# Mutations at an antibody interface with an FCP1 homology domain

The surface covered by the antibody Fv, on the FCP1 homology domain-containing protein from Methanobrevibacter, spanned two helical segments, short stretches of strand and the neighbouring loops. It mixed aromatic side chains with charged residues and accessible backbone. All structures and effects described here were computed from predicted interfaces, and none was measured.

Target sequence: MEIPKDKIILLDLNYTLIANSKEIRTMPLDKKIKSQKYETDLINLIKDNYVILITASPYRRSYKILRDIKEKTGFEPNESFWNFGRQPPALKKYWMENEVIPQHGDDGDKYLAIESNPATIRMYKKLGIEARPKGDFI

Starting design: VH: EVQLVESGGGLVQPGGSLRLSCAASGFTVDYYLIHWVRQAPGKGLEWVAKILPKYKIEYYADSVKGRFTISADTSKNTAYLQMNSLRAEDTAVYYCSRIDPLHFGRYFAYWGQGTLVTVSS VL: DIQMTQSPSSLSASVGDRVTITCRASQDIFFFLAWYQQKPGKAPKLLIYSTDFLESGVPSRFSGSRSGTDFTLTISSLQPEDFATYYCQQRLLGPTYTFGQGTKVEIK

Predicted starting complex, target first:
Amino acid sequence: MEIPKDKIILLDLNYTLIANSKEIRTMPLDKKIKSQKYETDLINLIKDNYVILITASPYRRSYKILRDIKEKTGFEPNESFWNFGRQPPALKKYWMENEVIPQHGDDGDKYLAIESNPATIRMYKKLGIEARPKGDFI
Amino acid sequence: EVQLVESGGGLVQPGGSLRLSCAASGFTVDYYLIHWVRQAPGKGLEWVAKILPKYKIEYYADSVKGRFTISADTSKNTAYLQMNSLRAEDTAVYYCSRIDPLHFGRYFAYWGQGTLVTVSS
Amino acid sequence: DIQMTQSPSSLSASVGDRVTITCRASQDIFFFLAWYQQKPGKAPKLLIYSTDFLESGVPSRFSGSRSGTDFTLTISSLQPEDFATYYCQQRLLGPTYTFGQGTKVEIK
């Protein structure tokens, strides 16, 4: 239930922070963002940690989505990494190896990933990082 | 409002030491990367160091490794740059800076006014 | 280390001119490049981040673009307040940050 406050949280967006991803999947982009709902219980568990949002959502959507999260919930991640043209898990592996680990350290025990994609969870575990779906916490 | 105020600059001889301060307001330094960026007179910008205080993560440019130490006192909401074994090429205006979350950890949105360090015989 | 090379080092222009400044990265940095403006005696001011996003309060005459490892800052119609030095900056690989050497835009 509780998350250690000294962990750096690697937070997924779709099917994790977004509570209604399945329901909005087929909507046009502008309607989709307006209709997004967020997991406020998850936010309350992690808001006092250093949170890195790491997502397969396209980079050019980052401003609108981050603004929407902040407007609806008050939550703002400390950093974010977005999709520049690779598929997960390779996308998130790239961000971990080239940005997160060099900046924050290579000890996997520093991190906790909250992730929905099984292939990405396996990628995190291969890096020595604990990775669990949101349902293990909420 | 995010504000950063540098202090502690001055004249120092080669081989000497100086400590710069960066007093922050409008946010707590614990969870933010605080940076030092310097600019030699008439020259361009050079990144110097960064710290993430809560996790004790520090990084330095090669030009200052072993001579400069970045630190923070979270009770005073202040970051510091301890500069030792100073050289003439360390003469610069020193800025502290913070990154905005919208900038993905990459870009310097907030700057102090700068403090001048002169290393001269 | 990624090297950032700006060109030109300086240029002279008149009010109303279209001004173009180029920054070349020594490696692929994707779209992760920012542009800063600095006036004498002042701290740098962020203008454009991530190639082509304007920072809040920056006039629309400023724009950014990318072709491979070549990045361009364009001022469509130069104004008196735009005479300044412009820097590009990146951080993609590793924990360190790299600036270009600067481009000074002067009155012709």

Numbering is sequential along each chain. Antibody residues are marked VH or VL, and unmarked residues belong to the target. Each candidate was compared with its parent, the best design up to that point.

## 1. VH Leu33 and VL Leu92

The first candidate carried phenylalanine in place of VH Leu33 and valine in place of VL Leu92. The former leucine had only grazed Tyr50 and Gln103, and the latter the helix around Trp95. The pair amounted to a predicted upgrade to binding and was kept. VH Phe33 rested against His104, while VL Val92 remained peripheral. Ring-to-ring packing may have helped, although neither mutation was tested alone.

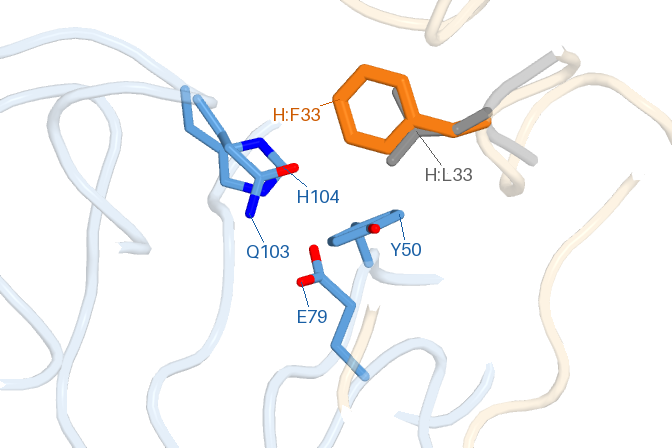
Phenylalanine (orange) in place of VH Leu33 (gray), with target Tyr50, Glu79, Gln103 and His104 (blue). Each close-up shows one of several predicted models, with close polar atoms joined by dashes; the text goes by what most predictions agree on, which may be fewer bonds.

## 2. VH Tyr31, Lys54 and Phe104

Tryptophan stood in place of VH Tyr31, arginine in place of VH Lys54 and leucine in place of VH Phe104. The tyrosine had contacted Asp48 and Asn49, the lysine the Lys5 backbone, and the phenylalanine Ser62 and Trp82. After these mutations, predicted affinity was much higher, and all three were retained.

VH Trp31 gave up a hydrogen bond to Asp48 but reached Tyr50, and VH Arg54 preserved the Lys5 bond. VH Leu104 settled among Tyr59, Phe81, Phe84 and Trp95, while VH Pro101 gained a backbone-to-backbone hydrogen bond with Ser80. A better-seated CDR-H3 plausibly contributed, but the credit could not be divided.

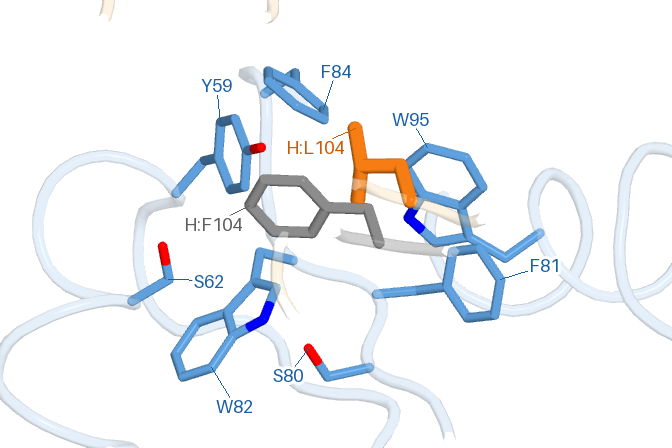
Leucine in place of VH Phe104, with target residues including Tyr59, Phe81, Trp82, Phe84 and Trp95.

## 3. VL Phe31

Leucine was put in place of VL Phe31, which had lain against Phe84. For this mutation, binding was expected to fall sharply, and the parent stood. The leucine met Tyr59 instead, and VH Leu104 also lost Phe84. Hydrophobicity alone seemed insufficient here, perhaps because a broad, flat ring better matched the target's aromatic surface.

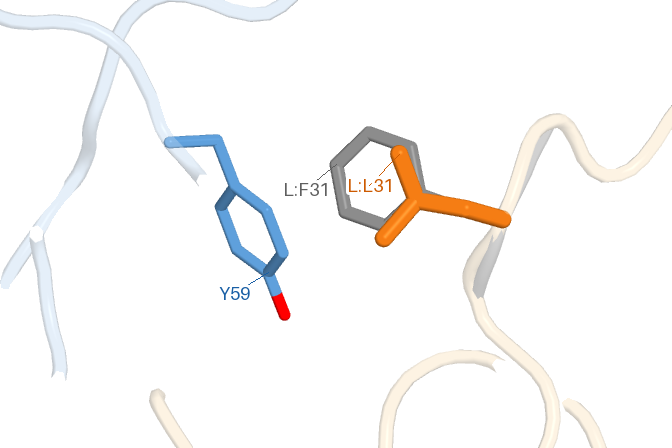
Leucine in place of VL Phe31 beside target Tyr59, with the parent laid onto the new pose.

## 4. VH Tyr55 and VL Phe53

This candidate had phenylalanine in place of VH Tyr55 and isoleucine in place of VL Phe53. The tyrosine had touched Ile8 and Tyr50 and hydrogen-bonded to the Asp6 backbone, while VL Phe53 had covered Tyr59 and Arg60. The pair represented a computed downgrade to binding and was discarded. VH Phe55 kept the packing without the bond, VL Ile53 moved to Tyr63, and the pose shifted. Hydrogen bonds to Asn78 and Gln103 were also lost, which may explain the decline.

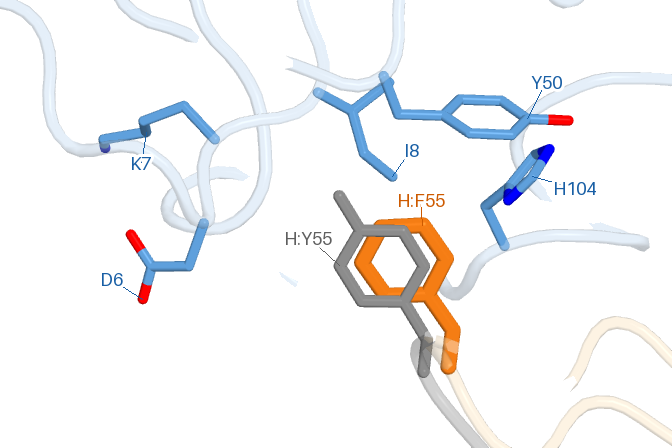
Phenylalanine in place of VH Tyr55, with target Asp6, Lys7, Ile8, Tyr50 and His104.

## 5. VH Lys50 and VL Phe32

Glutamate was introduced in place of VH Lys50, a hydrogen-bond partner of Gln103, and valine in place of VL Phe32, which had leaned on Trp95. After both mutations, modelled affinity was far lower, and neither was kept. No reliable pose emerged, so new contacts could not be assigned. Reversing a charge near the helix bearing Glu99, or shrinking the partner of Trp95, could each have been responsible.

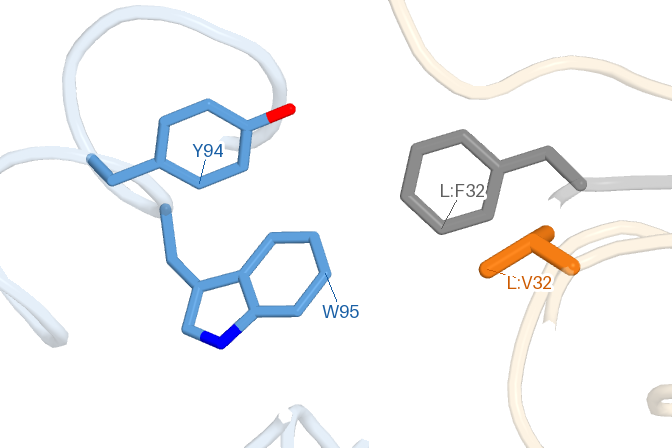
Valine in place of VL Phe32, with target Tyr94 and Trp95.

## 6. VH Pro101

Threonine was tried in place of VH Pro101, which had fitted against Glu76, Asn78 and Glu79 while its backbone bonded to Ser80. The model expected binding to drop steeply, and the parent was retained. Threonine only brushed this segment, the Ser80 bonds disappeared, and VH Tyr32 lost its hydrogen bond to Glu76. Proline restricts backbone rotation and had probably held CDR-H3 in register with the target strand.

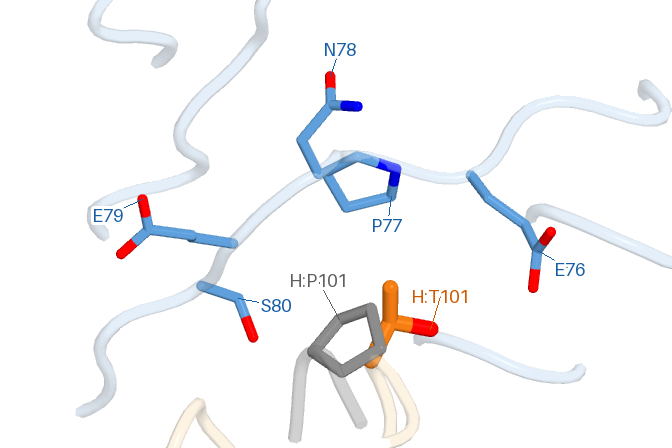
Threonine in place of VH Pro101, with target Glu76 through Ser80.

## 7. VH Pro101, VH Arg106 and VL Ser50

Arginine in place of VH Pro101 was combined with isoleucine in place of VH Arg106 and asparagine in place of VL Ser50. The original residues had respectively engaged the Ser80 segment, formed a salt bridge with Glu99 and touched Tyr59. The set was a predicted downgrade to binding and was dropped. VH Arg101 retained only Asn78, the salt bridge vanished, and VL Asn50 scarcely reached Tyr59. Losing the Ser80 bonds again fitted a structural role for proline, though the other mutations may have contributed.

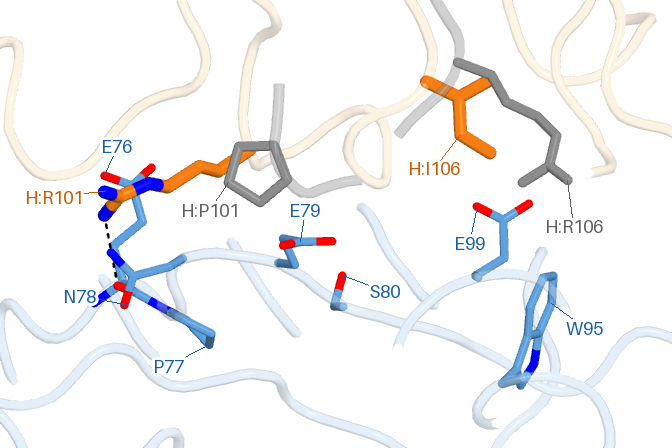
Arginine in place of VH Pro101 and isoleucine in place of VH Arg106, with target Glu76 through Ser80, Trp95 and Glu99.

## 8. VL Phe30

Leucine was placed at VL Phe30, which had no stable target contact in the parent. After this mutation, computed affinity was higher, and the candidate became the parent. The leucine merely skimmed Tyr94, but neighbouring VL Phe31 gained Tyr59, while VH Leu104 lost Phe84. The leucine's own contacts did not explain the gain, which may have been indirect.

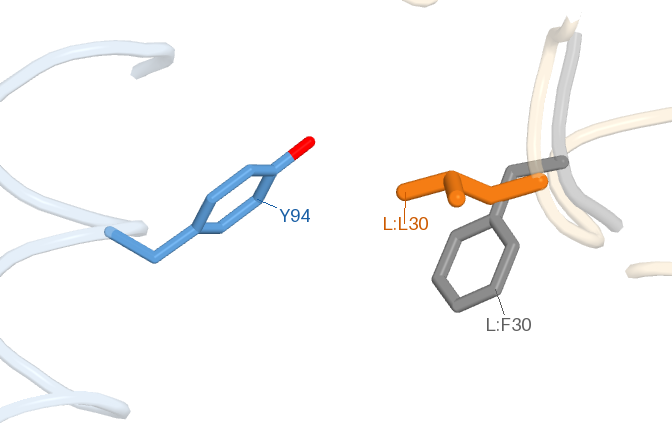
Leucine in place of VL Phe30, with target Tyr94.

## 9. VL Tyr49 and Ser50

This candidate carried glycine in place of the framework residue VL Tyr49 and asparagine in place of VL Ser50. Both had pressed against Tyr59, and the serine had also hydrogen-bonded to it. Binding was expected to fall greatly, so the pair was rejected. Glycine made no lasting contact, asparagine touched Tyr59 without the bond, and VH Pro101 lost its backbone pairing with Ser80. Removing support around Tyr59 may therefore have unsettled CDR-H3 as well.

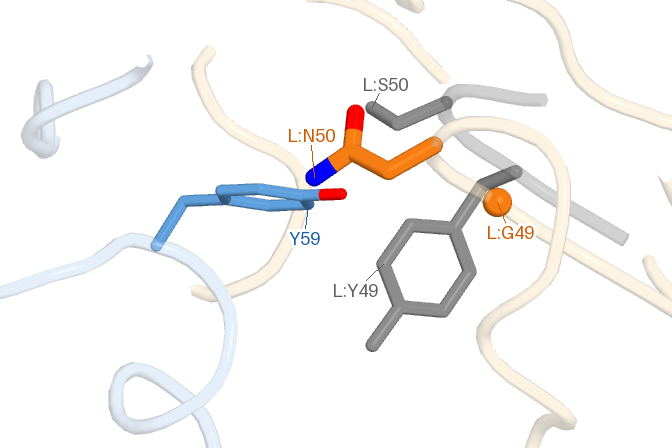
Glycine in place of VL Tyr49 and asparagine in place of VL Ser50, with target Tyr59.

## 10. VH Tyr55

Phenylalanine in place of VH Tyr55 was now examined alone, the tyrosine still contacting Ile8, Tyr50 and the Asp6 backbone. The mutation was about neutral for predicted binding and was not adopted. The ring kept its packing, so the hydroxyl's bond to Asp6 appeared dispensable. This pointed to VL Ile53 as the likelier liability in candidate 4, although the parents differed.

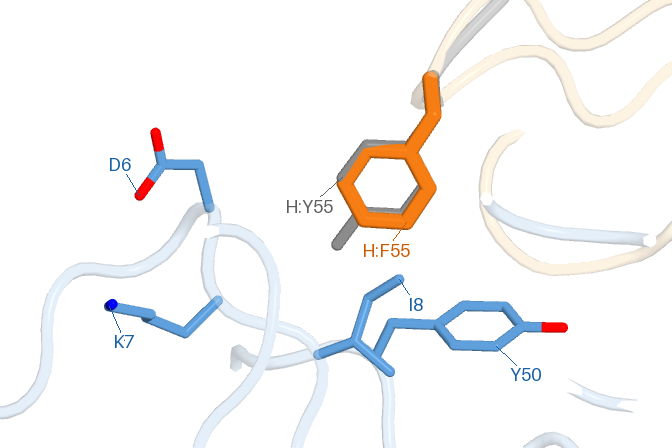
Phenylalanine in place of VH Tyr55, with target Asp6, Lys7, Ile8 and Tyr50.

## 11. VH Arg106 and VL Phe31

Serine stood in place of VH Arg106, the partner of Glu99, and glutamate in place of VL Phe31, which had spanned Tyr59 and Phe84. Afterwards, predicted affinity was much lower, and the parent was unchanged. The salt bridge was gone, VL Glu31 touched only Tyr59, and VH Pro101 lost its Ser80 bonds. A carboxylate probably suited the aromatic patch poorly, but its cost could not be separated from that of the missing arginine.

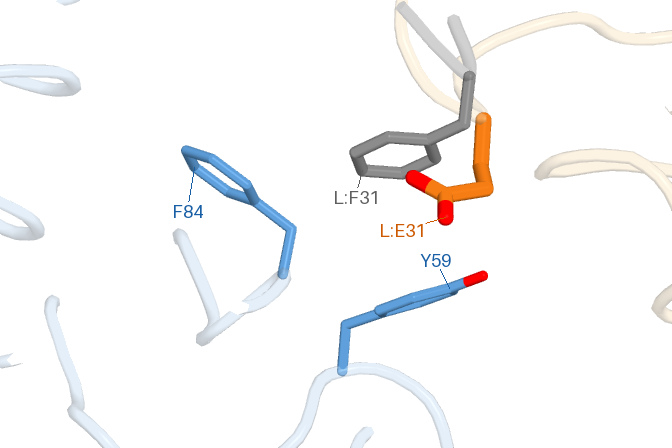
Glutamate in place of VL Phe31, with target Tyr59 and Phe84.

## 12. VH Arg54 and VL Pro95

Glutamine was put in place of both VH Arg54, which had bonded to the Lys5 backbone, and VL Pro95, which had lightly touched Gln103. For this pair, the model expected binding to fall, and neither was carried forward. VL Gln95 packed against Gln103, but VH Gln54 had no steady partner, and VH Leu102 lost Ser62 and Tyr63. These losses presumably outweighed the new packing.

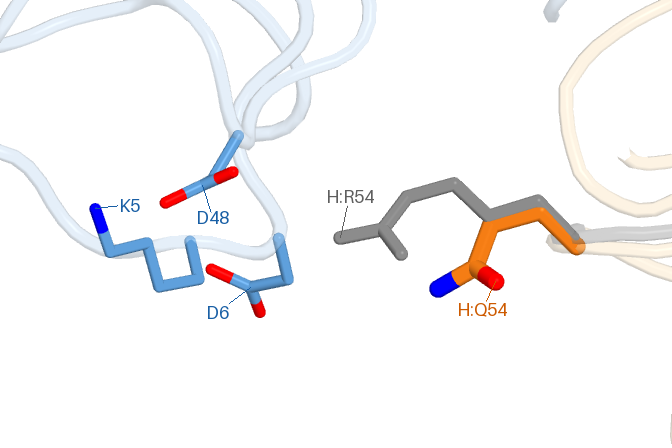
Glutamine in place of VH Arg54, with target Lys5, Asp6 and Asp48.

## 13. VH Leu104 and VL Pro95

Methionine in place of VH Leu104 was paired with valine in place of VL Pro95. The leucine had contacted Tyr59, Phe81 and Trp95, while the proline had hardly reached Gln103. Together they made a predicted upgrade to binding and were kept. Methionine added Trp82 to the leucine's partners, valine lay against Pro102 and Gln103, and the VL Gly94 backbone bonded to Gln103. Methionine's flexible reach, a CDR-L3 freed from proline's constraint, or both may have improved the fit.

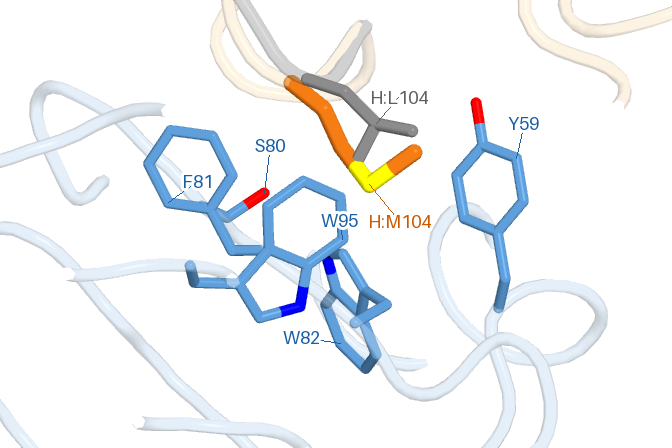
Methionine in place of VH Leu104, with target Tyr59, Ser80, Phe81, Trp82 and Trp95.

## 14. VH Leu52

Aspartate was introduced in place of VH Leu52, which had rested on Tyr50. After this mutation, modelled affinity was lower, and the leucine stayed. Aspartate hydrogen-bonded to His104, but both it and VH Tyr55 lacked the former packing on Tyr50, which VH Arg54 now touched. The new polar bond apparently did not repay the lost hydrophobic cover.

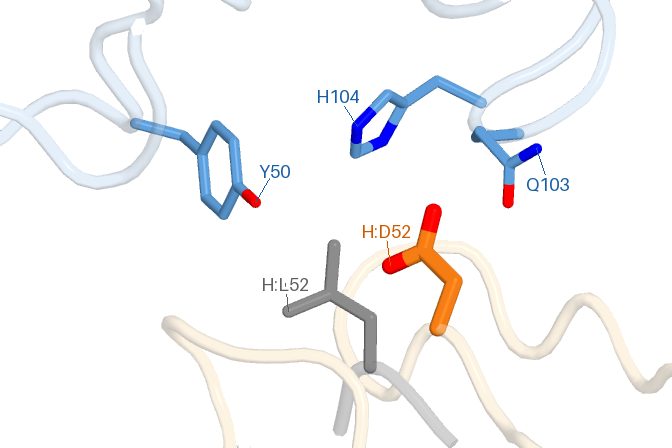
Aspartate in place of VH Leu52, with target Tyr50, Gln103 and His104.

## The resulting design and the preferences of the target

Candidate 13 was the best overall, with a confidently modelled interface and far better predicted binding than the start. It carried VH Trp31, Phe33, Arg54 and Met104, together with VL Leu30, Val92 and Val95.

Final design: VH: EVQLVESGGGLVQPGGSLRLSCAASGFTVDWYFIHWVRQAPGKGLEWVAKILPRYKIEYYADSVKGRFTISADTSKNTAYLQMNSLRAEDTAVYYCSRIDPLHMGRYFAYWGQGTLVTVSS VL: DIQMTQSPSSLSASVGDRVTITCRASQDILFFLAWYQQKPGKAPKLLIYSTDFLESGVPSRFSGSRSGTDFTLTISSLQPEDFATYYCQQRVLGVTYTFGQGTKVEIK

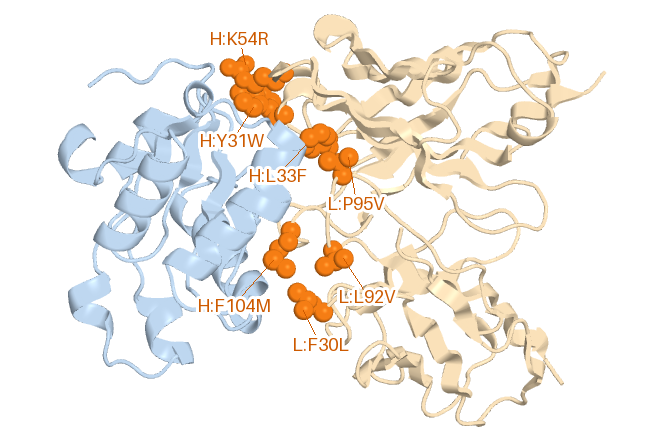
The final complex, with the target pale blue, the antibody pale orange and side chains differing from the start as orange spheres.

The predictions favored proline at VH 101, pairing with the Ser80 backbone, and an aromatic ring at VL 31 against Tyr59 and Phe84. Single mutations also supported leucine at VH 52 over Tyr50, and leucine rather than phenylalanine at VL 30. At VH 55, a ring appeared sufficient without its hydroxyl.

Less certainly, because the mutations came in groups, they favored a flexible nonpolar side chain at VH 104 within the target's aromatic cluster, and aromatic residues at VH 31 and 33 and VL 32, 49 and 53. The better designs also had basic residues at VH 50, 54 and 106, facing Gln103, the Lys5 backbone and Glu99 respectively, with serine at VL 50 and valine at VL 95. The predictions disfavored acidic replacements at hydrophobic contacts, stripping the VL rings from Tyr59 or Trp95, and disturbing the backbone pairing of CDR-H3.